# Fitting a nanobody to a UPF0033 domain

The binder covers a patch of helices and an adjoining loop on a UPF0033 domain-containing protein from Bacillales. Nonpolar side chains lie there beside lysines, an aspartate and a glutamine.

Target sequence: MADMVVDTKGLACPMPIVKAKKAMDGMQSGQTMEVLSTDKGSLNDFTAWVKQTGNELVSHEVENGVYKFLVKKL

Starting nanobody (VHH): QLQLVESGGGLVQPGGSLRLSCAASGFSILENYTAWVRQPHGKGLEYIATIFPRSPFTWYSDSVKGRFTISRDNAKNTLYLQMNSLKPEDTAMYYCAKTDGAGGSSDFLGYKGQGTQVTVSS

Here is the predicted structure of the unmutated complex.
Amino acid sequence: MADMVVDTKGLACPMPIVKAKKAMDGMQSGQTMEVLSTDKGSLNDFTAWVKQTGNELVSHEVENGVYKFLVKKL
Amino acid sequence: QLQLVESGGGLVQPGGSLRLSCAASGFSILENYTAWVRQPHGKGLEYIATIFPRSPFTWYSDSVKGRFTISRDNAKNTLYLQMNSLKPEDTAMYYCAKTDGAGGSSDFLGYKGQGTQVTVSS
């Protein structure tokens, strides 16, 4: 169960990671957020973003065109 | 008031390079989500590069990744786009933009300059 849910469905790159970063600024280390996106580029974007910033993409799933990313702030 | 002024566009041969500048006033480039967007004639806007506030994180669209580099100079409050290996399909009006971070799918267009034309043609 994520500590926060960030809905970015319908938004194109780069807006999902922009909104996720803004939400993460309000989180504490060790907390998680679930990010919902319908943009096909989101997996690559989130993977690059967490790697470059020292955070963790814990998991992701895709169902009916909706990506659900579980991101942990480290 | 907020103001963004793009410069550095022009006519260049394929394979060439240009460096675009965006002078900002009324807000801090370091503190804001800023981006370069472009609009080919008669087509929609395309987000091509962004740099995050107070962060080295940059994002590039697949169409420019590896060829373009976004950067900022916080002392001059100026955003840059270094464009290398230019192609005819890069021909467009180029804008710098700032988002307020609150809106919908076209949010980078909340504040943008008048643009600078880049034309890649032999």

All structures and outcomes here come from computer prediction, not from experiment. Numbering is sequential along each chain and follows no antibody scheme. Residues belong to the binder unless marked as the target's. Each mutant is made from, and compared with, the parent: the best design so far.

## Mutant 1

Q: W59 lies against target C13, P14 and I17 and hydrogen-bonds to target D45, while G104 grazes target L11 and M15. Is W to A at position 59, with G to V at 104, better, worse or a tie?

A: Far worse, in the prediction. No reliable pose emerges. Losing tryptophan's broad ring and hydrogen bond is a plausible cause, though the valine may contribute.

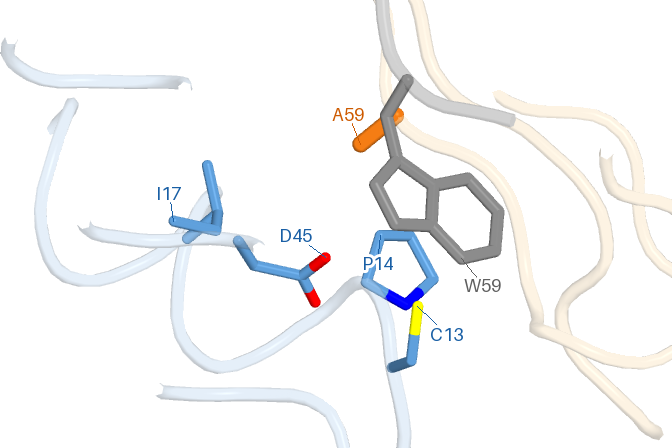
W to A at position 59 beside target C13, P14, I17 and D45, with the old side chain gray, the new one orange and target residues blue. Dashes in these pictures mark polar contacts in a single prediction; the description keeps to bonds found in a majority of the models.

## Mutant 2

Q: Y33 rests on target V18, and P56 brushes target Q52. With Y to F at position 33 and P to S at 56, would the binder hold on more firmly?

A: Yes, much more firmly, as modelled, and this becomes the parent. F33 meets target V18, K21 and K22, Y47 gains target M15, and S56 stays peripheral. Without a hydroxyl, the ring may better suit valine and the lysines' hydrocarbon stems, though neither replacement is tested alone.

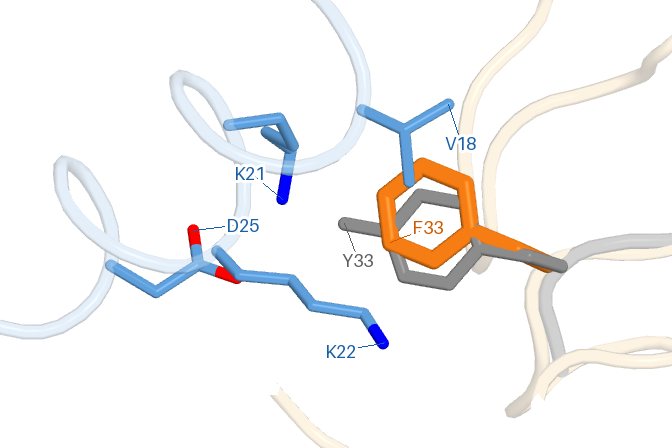
Y to F at position 33, with target V18, K21, K22 and D25.

## Mutant 3

Q: L30 has no steady contact, F33 meets target V18, K21 and K22, G103's backbone hydrogen-bonds to target K19, and F108 covers target M15 and V18. Does binding survive L to D at position 30, F to Y at 33, G to T at 103 and F to G at 108?

A: No, predicted binding weakens sharply. Y33 keeps the same neighbours, but positions 103 and 108 disengage and D107 leaves target M15. These losses probably add up.

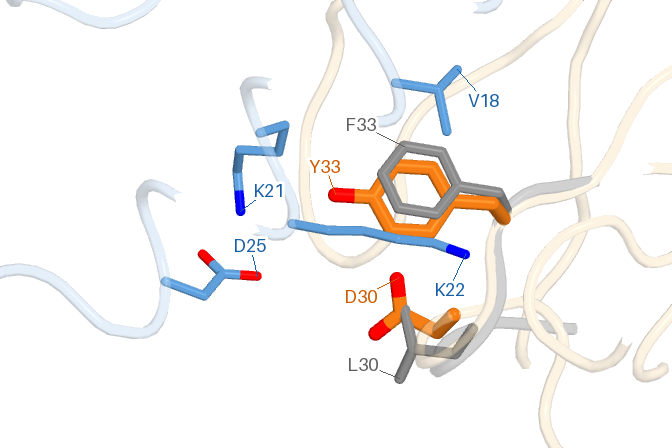
F to Y at position 33 and L to D at 30, with target V18, K21 and K22.

## Mutant 4

Q: S28, E31 and S106 make no lasting contact, and A102 skims target K22. Does combining S to I at position 28, E to D at 31, A to S at 102 and S to R at 106 hurt binding?

A: No, it helps predicted binding, and all four replacements enter the parent. S102 skims target K19, the other three remain unengaged, and F33 loses target K22. The contacts do not explain the gain.

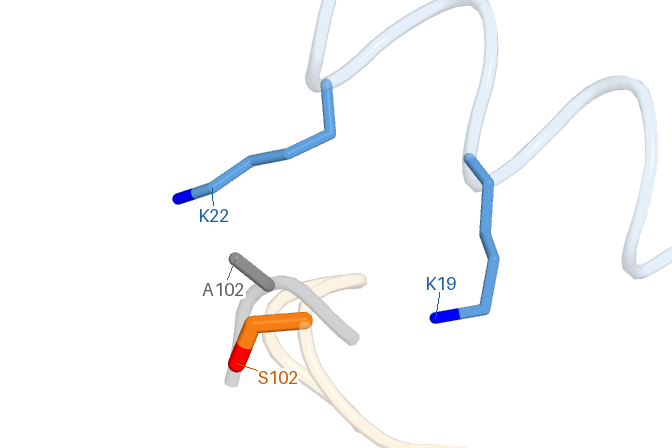
A to S at position 102, with target K19 and K22.

## Mutant 5

Q: G104 grazes target K19, and L109 has no stable partner. How do G to D at position 104 and L to I at 109 alter recognition of the target?

A: Computed recognition worsens. D104 only grazes target K19, forming no salt bridge. F33 regains target K22, but Y47 and D107 slip off target M15. The loop may need glycine's flexibility at 104.

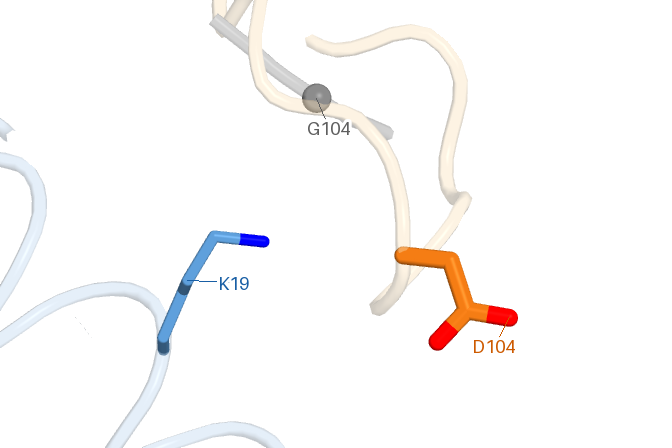
G to D at position 104 near target K19, with the parent overlaid on the new pose.

## Mutant 6

Q: F33 contacts target V18 and K21, G104 brushes target K19, and D31 and G110 lack steady contacts. Is D to S at position 31, with F to Y at 33, G to E at 104 and G to D at 110, better, worse or a tie?

A: Far worse, as computed. The replaced positions keep their contact patterns. R106 gains target L11 and F108 gains target P14, while Y47 and D107 lose target M15. The restored hydroxyl at 33 is one suspect.

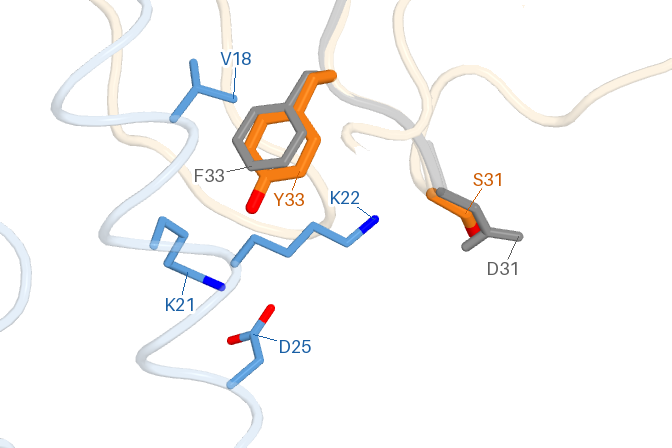
F to Y at position 33 and D to S at 31, with target V18, K21 and K22.

## Mutant 7

Q: Neither I29 nor S55 consistently touches the target. With I to L at position 29 and S to G at 55, would the binder hold on more firmly?

A: No, the predicted hold is about as firm as before, so the parent stays. Both positions remain out of contact, which may explain their tolerance, although W59 loses target I17 and F108 loses target V18.

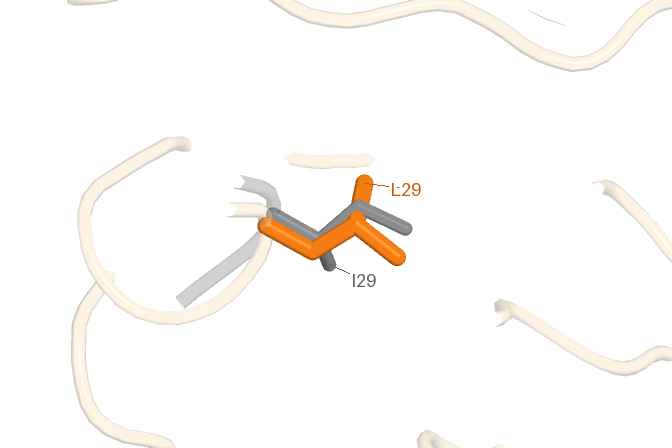
I to L at position 29, with no target residue close enough to draw.

## Mutant 8

Q: F33 sits against target V18 and K21, and S105 just reaches target L11. Does binding survive F to W at position 33 and S to Y at 105 intact?

A: No, modelled binding weakens greatly. Both new residues keep the old partners, D100's backbone hydrogen-bonds to target K22, and D107 leaves target M15. Tryptophan may be too bulky here, but the contacts give no clear cause.

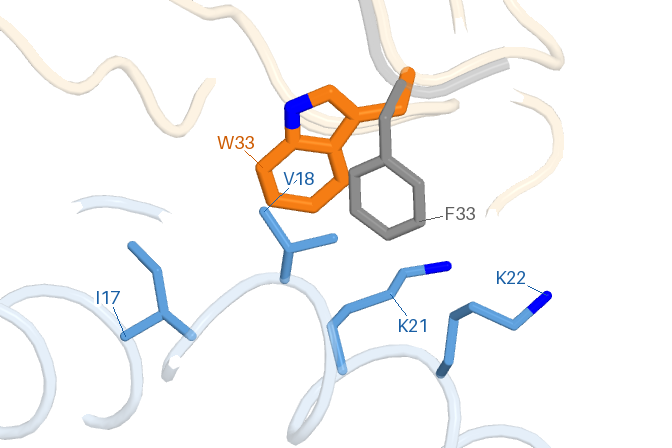
F to W at position 33, with target I17, V18, K21 and K22.

## Mutant 9

Q: G103's backbone hydrogen-bonds to target K19, while L109 makes no lasting contact. Do G to S at position 103 and L to I at 109 hurt binding?

A: No, predicted binding is essentially unchanged, and the parent stays. Serine preserves the backbone bond, probably explaining the tolerance. R106 gains target L11, while Y47 and D107 lose target M15. The tie also points to D104, more than I109, as the problem in mutant 5.

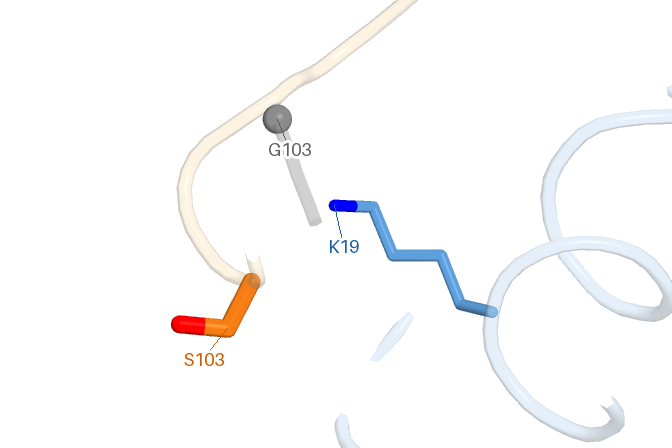
G to S at position 103 near target K19, with the parent overlaid on the new pose.

## Mutant 10

Q: F33, F52 and F57 together cover target I17, V18, K21, W49 and Q52, and G103 bonds to target K19. How do F to M at position 33, F to R at 52, F to Y at 57 and G to D at 103 alter recognition?

A: Predicted recognition becomes far worse, with no dependable pose. Arginine's charge may be unwelcome on the largely nonpolar surface under F52, but any of the four could contribute.

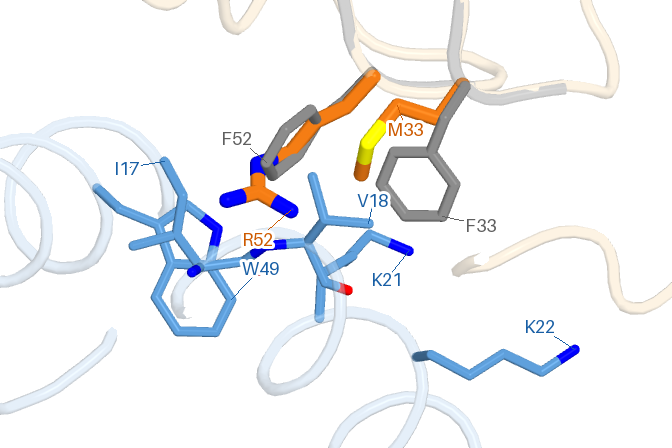
F to R at position 52 and F to M at 33, laid onto the parent's pose, with target I17, V18, K21 and W49.

## Mutant 11

Q: D100 skims target K22, G103 bonds to target K19, G104 grazes that lysine, and F108 covers target M15 and V18. Is D to Q at position 100, with G to D at 103, G to Y at 104 and F to Y at 108, better, worse or a tie?

A: Worse, as modelled. Y104 settles against target K19 and K22, and S56 gains a backbone bond to target Q52. However, position 103 loses its bond, Y108 misses target V18, and D107 leaves target M15. The losses apparently outweigh the gains.

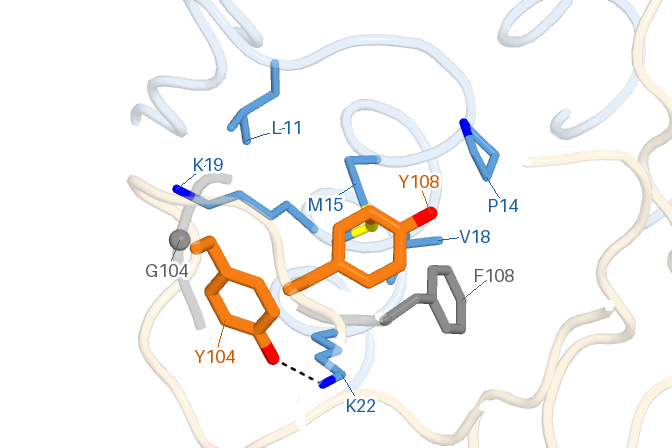
G to Y at position 104 and F to Y at 108, with target M15, V18, K19 and K22.

## Mutant 12

Q: G103 bonds to target K19, and F108 lies on target M15 and V18. With G to S at position 103 and F to G at 108, would the binder hold on more firmly?

A: No, less firmly, by prediction. S103 merely brushes target K19, and G108 scarcely reaches target M15, which Y47 and D107 lose. Since mutant 9 tolerates S103, the missing ring is the likelier cause.

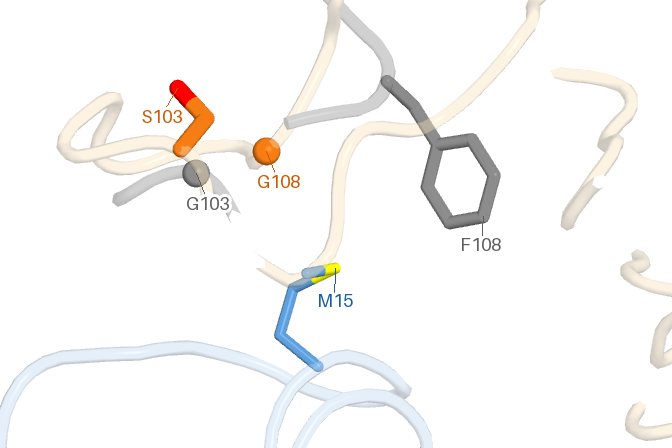
F to G at position 108 and G to S at 103, with target M15 and the parent overlaid on the new pose.

## Mutant 13

Q: T50 touches target P14, F52 spans target I17, V18, K21 and W49, W59 covers target C13, P14, I17 and D45, and F108 meets target M15 and V18. Does binding survive T to Y at position 50, F to M at 52, W to R at 59 and F to W at 108?

A: No, computed binding falls steeply. R59 forms a salt bridge with target D45 but loses tryptophan's other partners, and M52 keeps only target I17 and W49. Y50 adds target I17, while W108 trades target V18 for P14. A charge pair seemingly cannot make up for the lost packing.

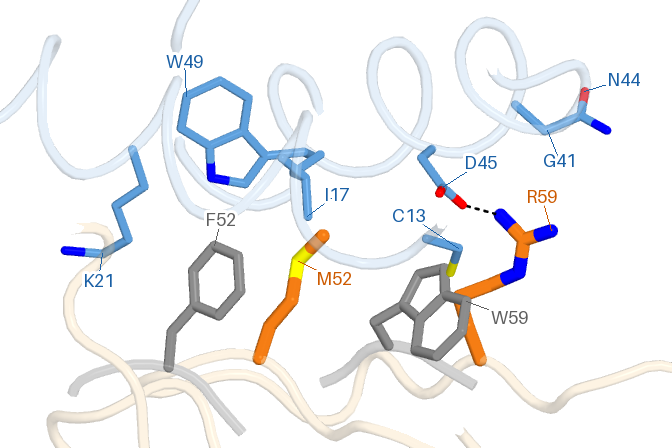
F to M at position 52 and W to R at 59, with target C13, I17, D45 and W49.

## Mutant 14

Q: F108 rests on target M15 and V18, while G110 has no stable partner. Do F to G at position 108 and G to D at 110 hurt binding?

A: Yes, they hurt predicted binding. D100 gains a backbone bond to target K22, but G108 only grazes target M15, and Y47 and D107 lose it. As in mutant 12, uncovering this methionine looks costly.

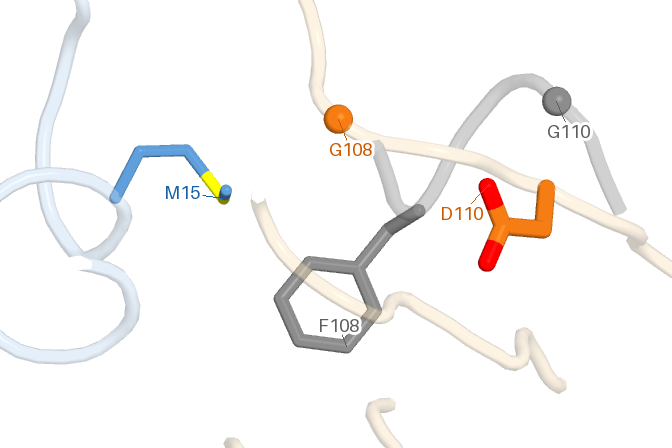
F to G at position 108 and G to D at 110, with target M15 and the parent overlaid on the new pose.

## Mutant 15

Q: F33 and F52 share target V18 and K21, and F52 also meets target I17 and W49. How does F to Y at both positions 33 and 52 alter recognition?

A: Modelled recognition worsens greatly, and the pose is uncertain. The only additions are two hydroxyls, which may be costly to bury without hydrogen-bond partners.

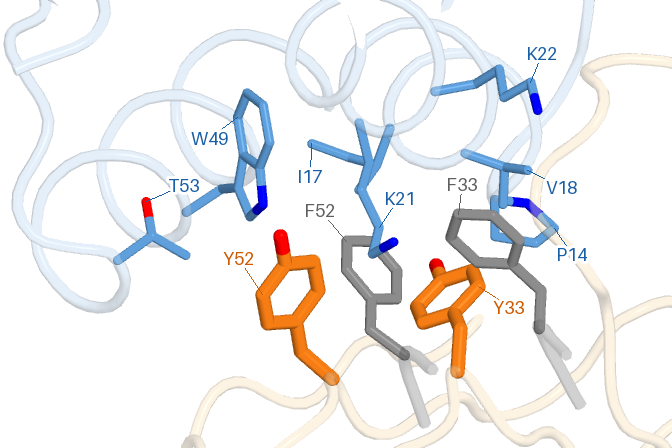
F to Y at positions 52 and 33, with target I17, V18, K21 and W49.

## Mutant 16

Q: F33 contacts target V18 and K21, and F108 contacts target M15 and V18. Is F to Y at position 33, with F to G at 108, better, worse or a tie?

A: Far worse, in the prediction. Y33 adds target K22, but G108 hardly reaches target M15, and D107 loses it. The drop exceeds those of mutants 12 and 14, which also carry G108, suggesting that the hydroxyl at 33 has its own cost.

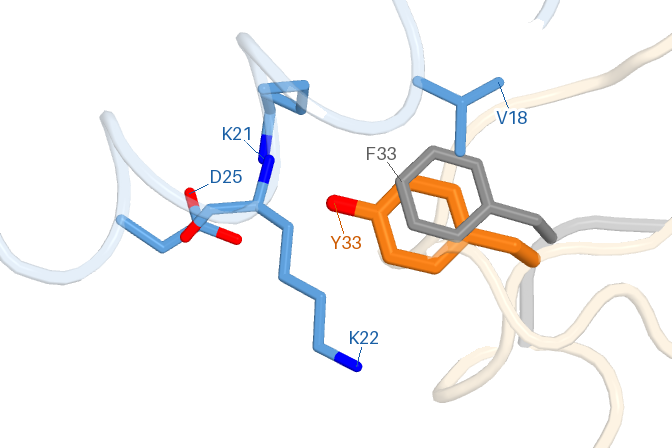
F to Y at position 33, with target V18, K21, K22 and D25.

## Mutant 17

Q: F52 and W59 pack around target I17, S105 brushes target L11, and D107 touches target M15 and forms a salt bridge with target K19. With F to E at position 52, W to I at 59, S to W at 105 and D to W at 107, would the binder hold on more firmly?

A: No, far less firmly, as computed, and no trustworthy pose appears. Removing two interface rings and a charge pair probably strips away too much.

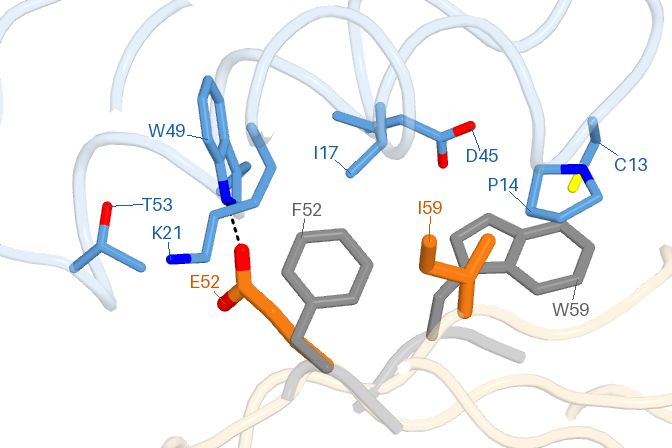
W to I at position 59 and F to E at 52, with target P14, I17, D45 and W49.

## Mutant 18

Q: F52 spans target I17, V18, K21 and W49, and F108 covers target M15 and V18. Does binding survive F to S at position 52 and F to M at 108 intact?

A: No, predicted binding is much weaker. Neither new residue holds a contact, Y47 loses target M15, and W59 loses target I17. New backbone bonds from T58 to target Q52 and from D100 to target K22 apparently cannot replace the rings.

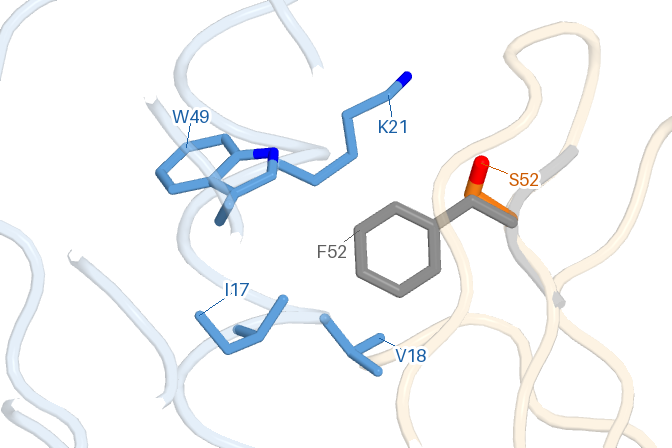
F to S at position 52, with target I17, V18, K21 and W49.

## What this target wants

The best design is mutant 4, which also carries both replacements from mutant 2. Its predicted binding is far better than the starting design's, and its interface is modelled with moderate confidence.

Final sequence: QLQLVESGGGLVQPGGSLRLSCAASGFIILDNFTAWVRQPHGKGLEYIATIFPRSSFTWYSDSVKGRFTISRDNAKNTLYLQMNSLKPEDTAMYYCAKTDGSGGSRDFLGYKGQGTQVTVSS

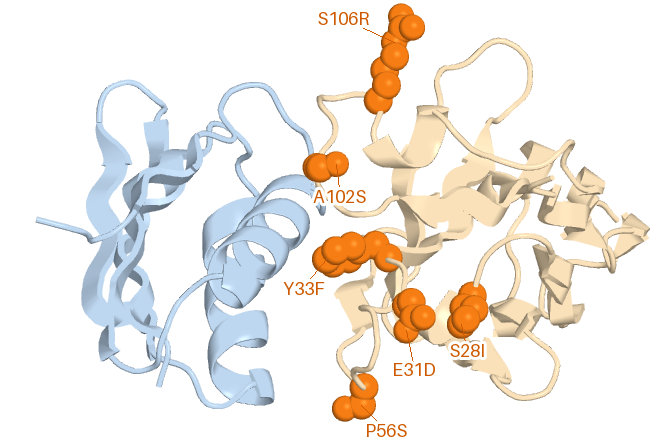
The final complex, with the target pale blue, the binder pale orange and side chains that differ from the start as orange spheres.

The predictions favor aromatic cover for the target's nonpolar patch. F33 and F52 share target V18 and K21, F52 and F57 cover target I17 and W49, and F108 lies on target M15 and V18. Y47 and T50 meet target P14, as does W59, which also hydrogen-bonds to target D45. For target K19, the favored design offers D107's charge and a backbone bond from position 103, where glycine or serine appears to fit.

The predictions disfavor tyrosine or tryptophan at 33, polar or charged residues at 52, and loss of the rings at 59 or 108. Every mutant replacing G104 also fares worse. Because replacements always come in groups, these preferences are inferences, best supported for phenylalanine at 33 and 108.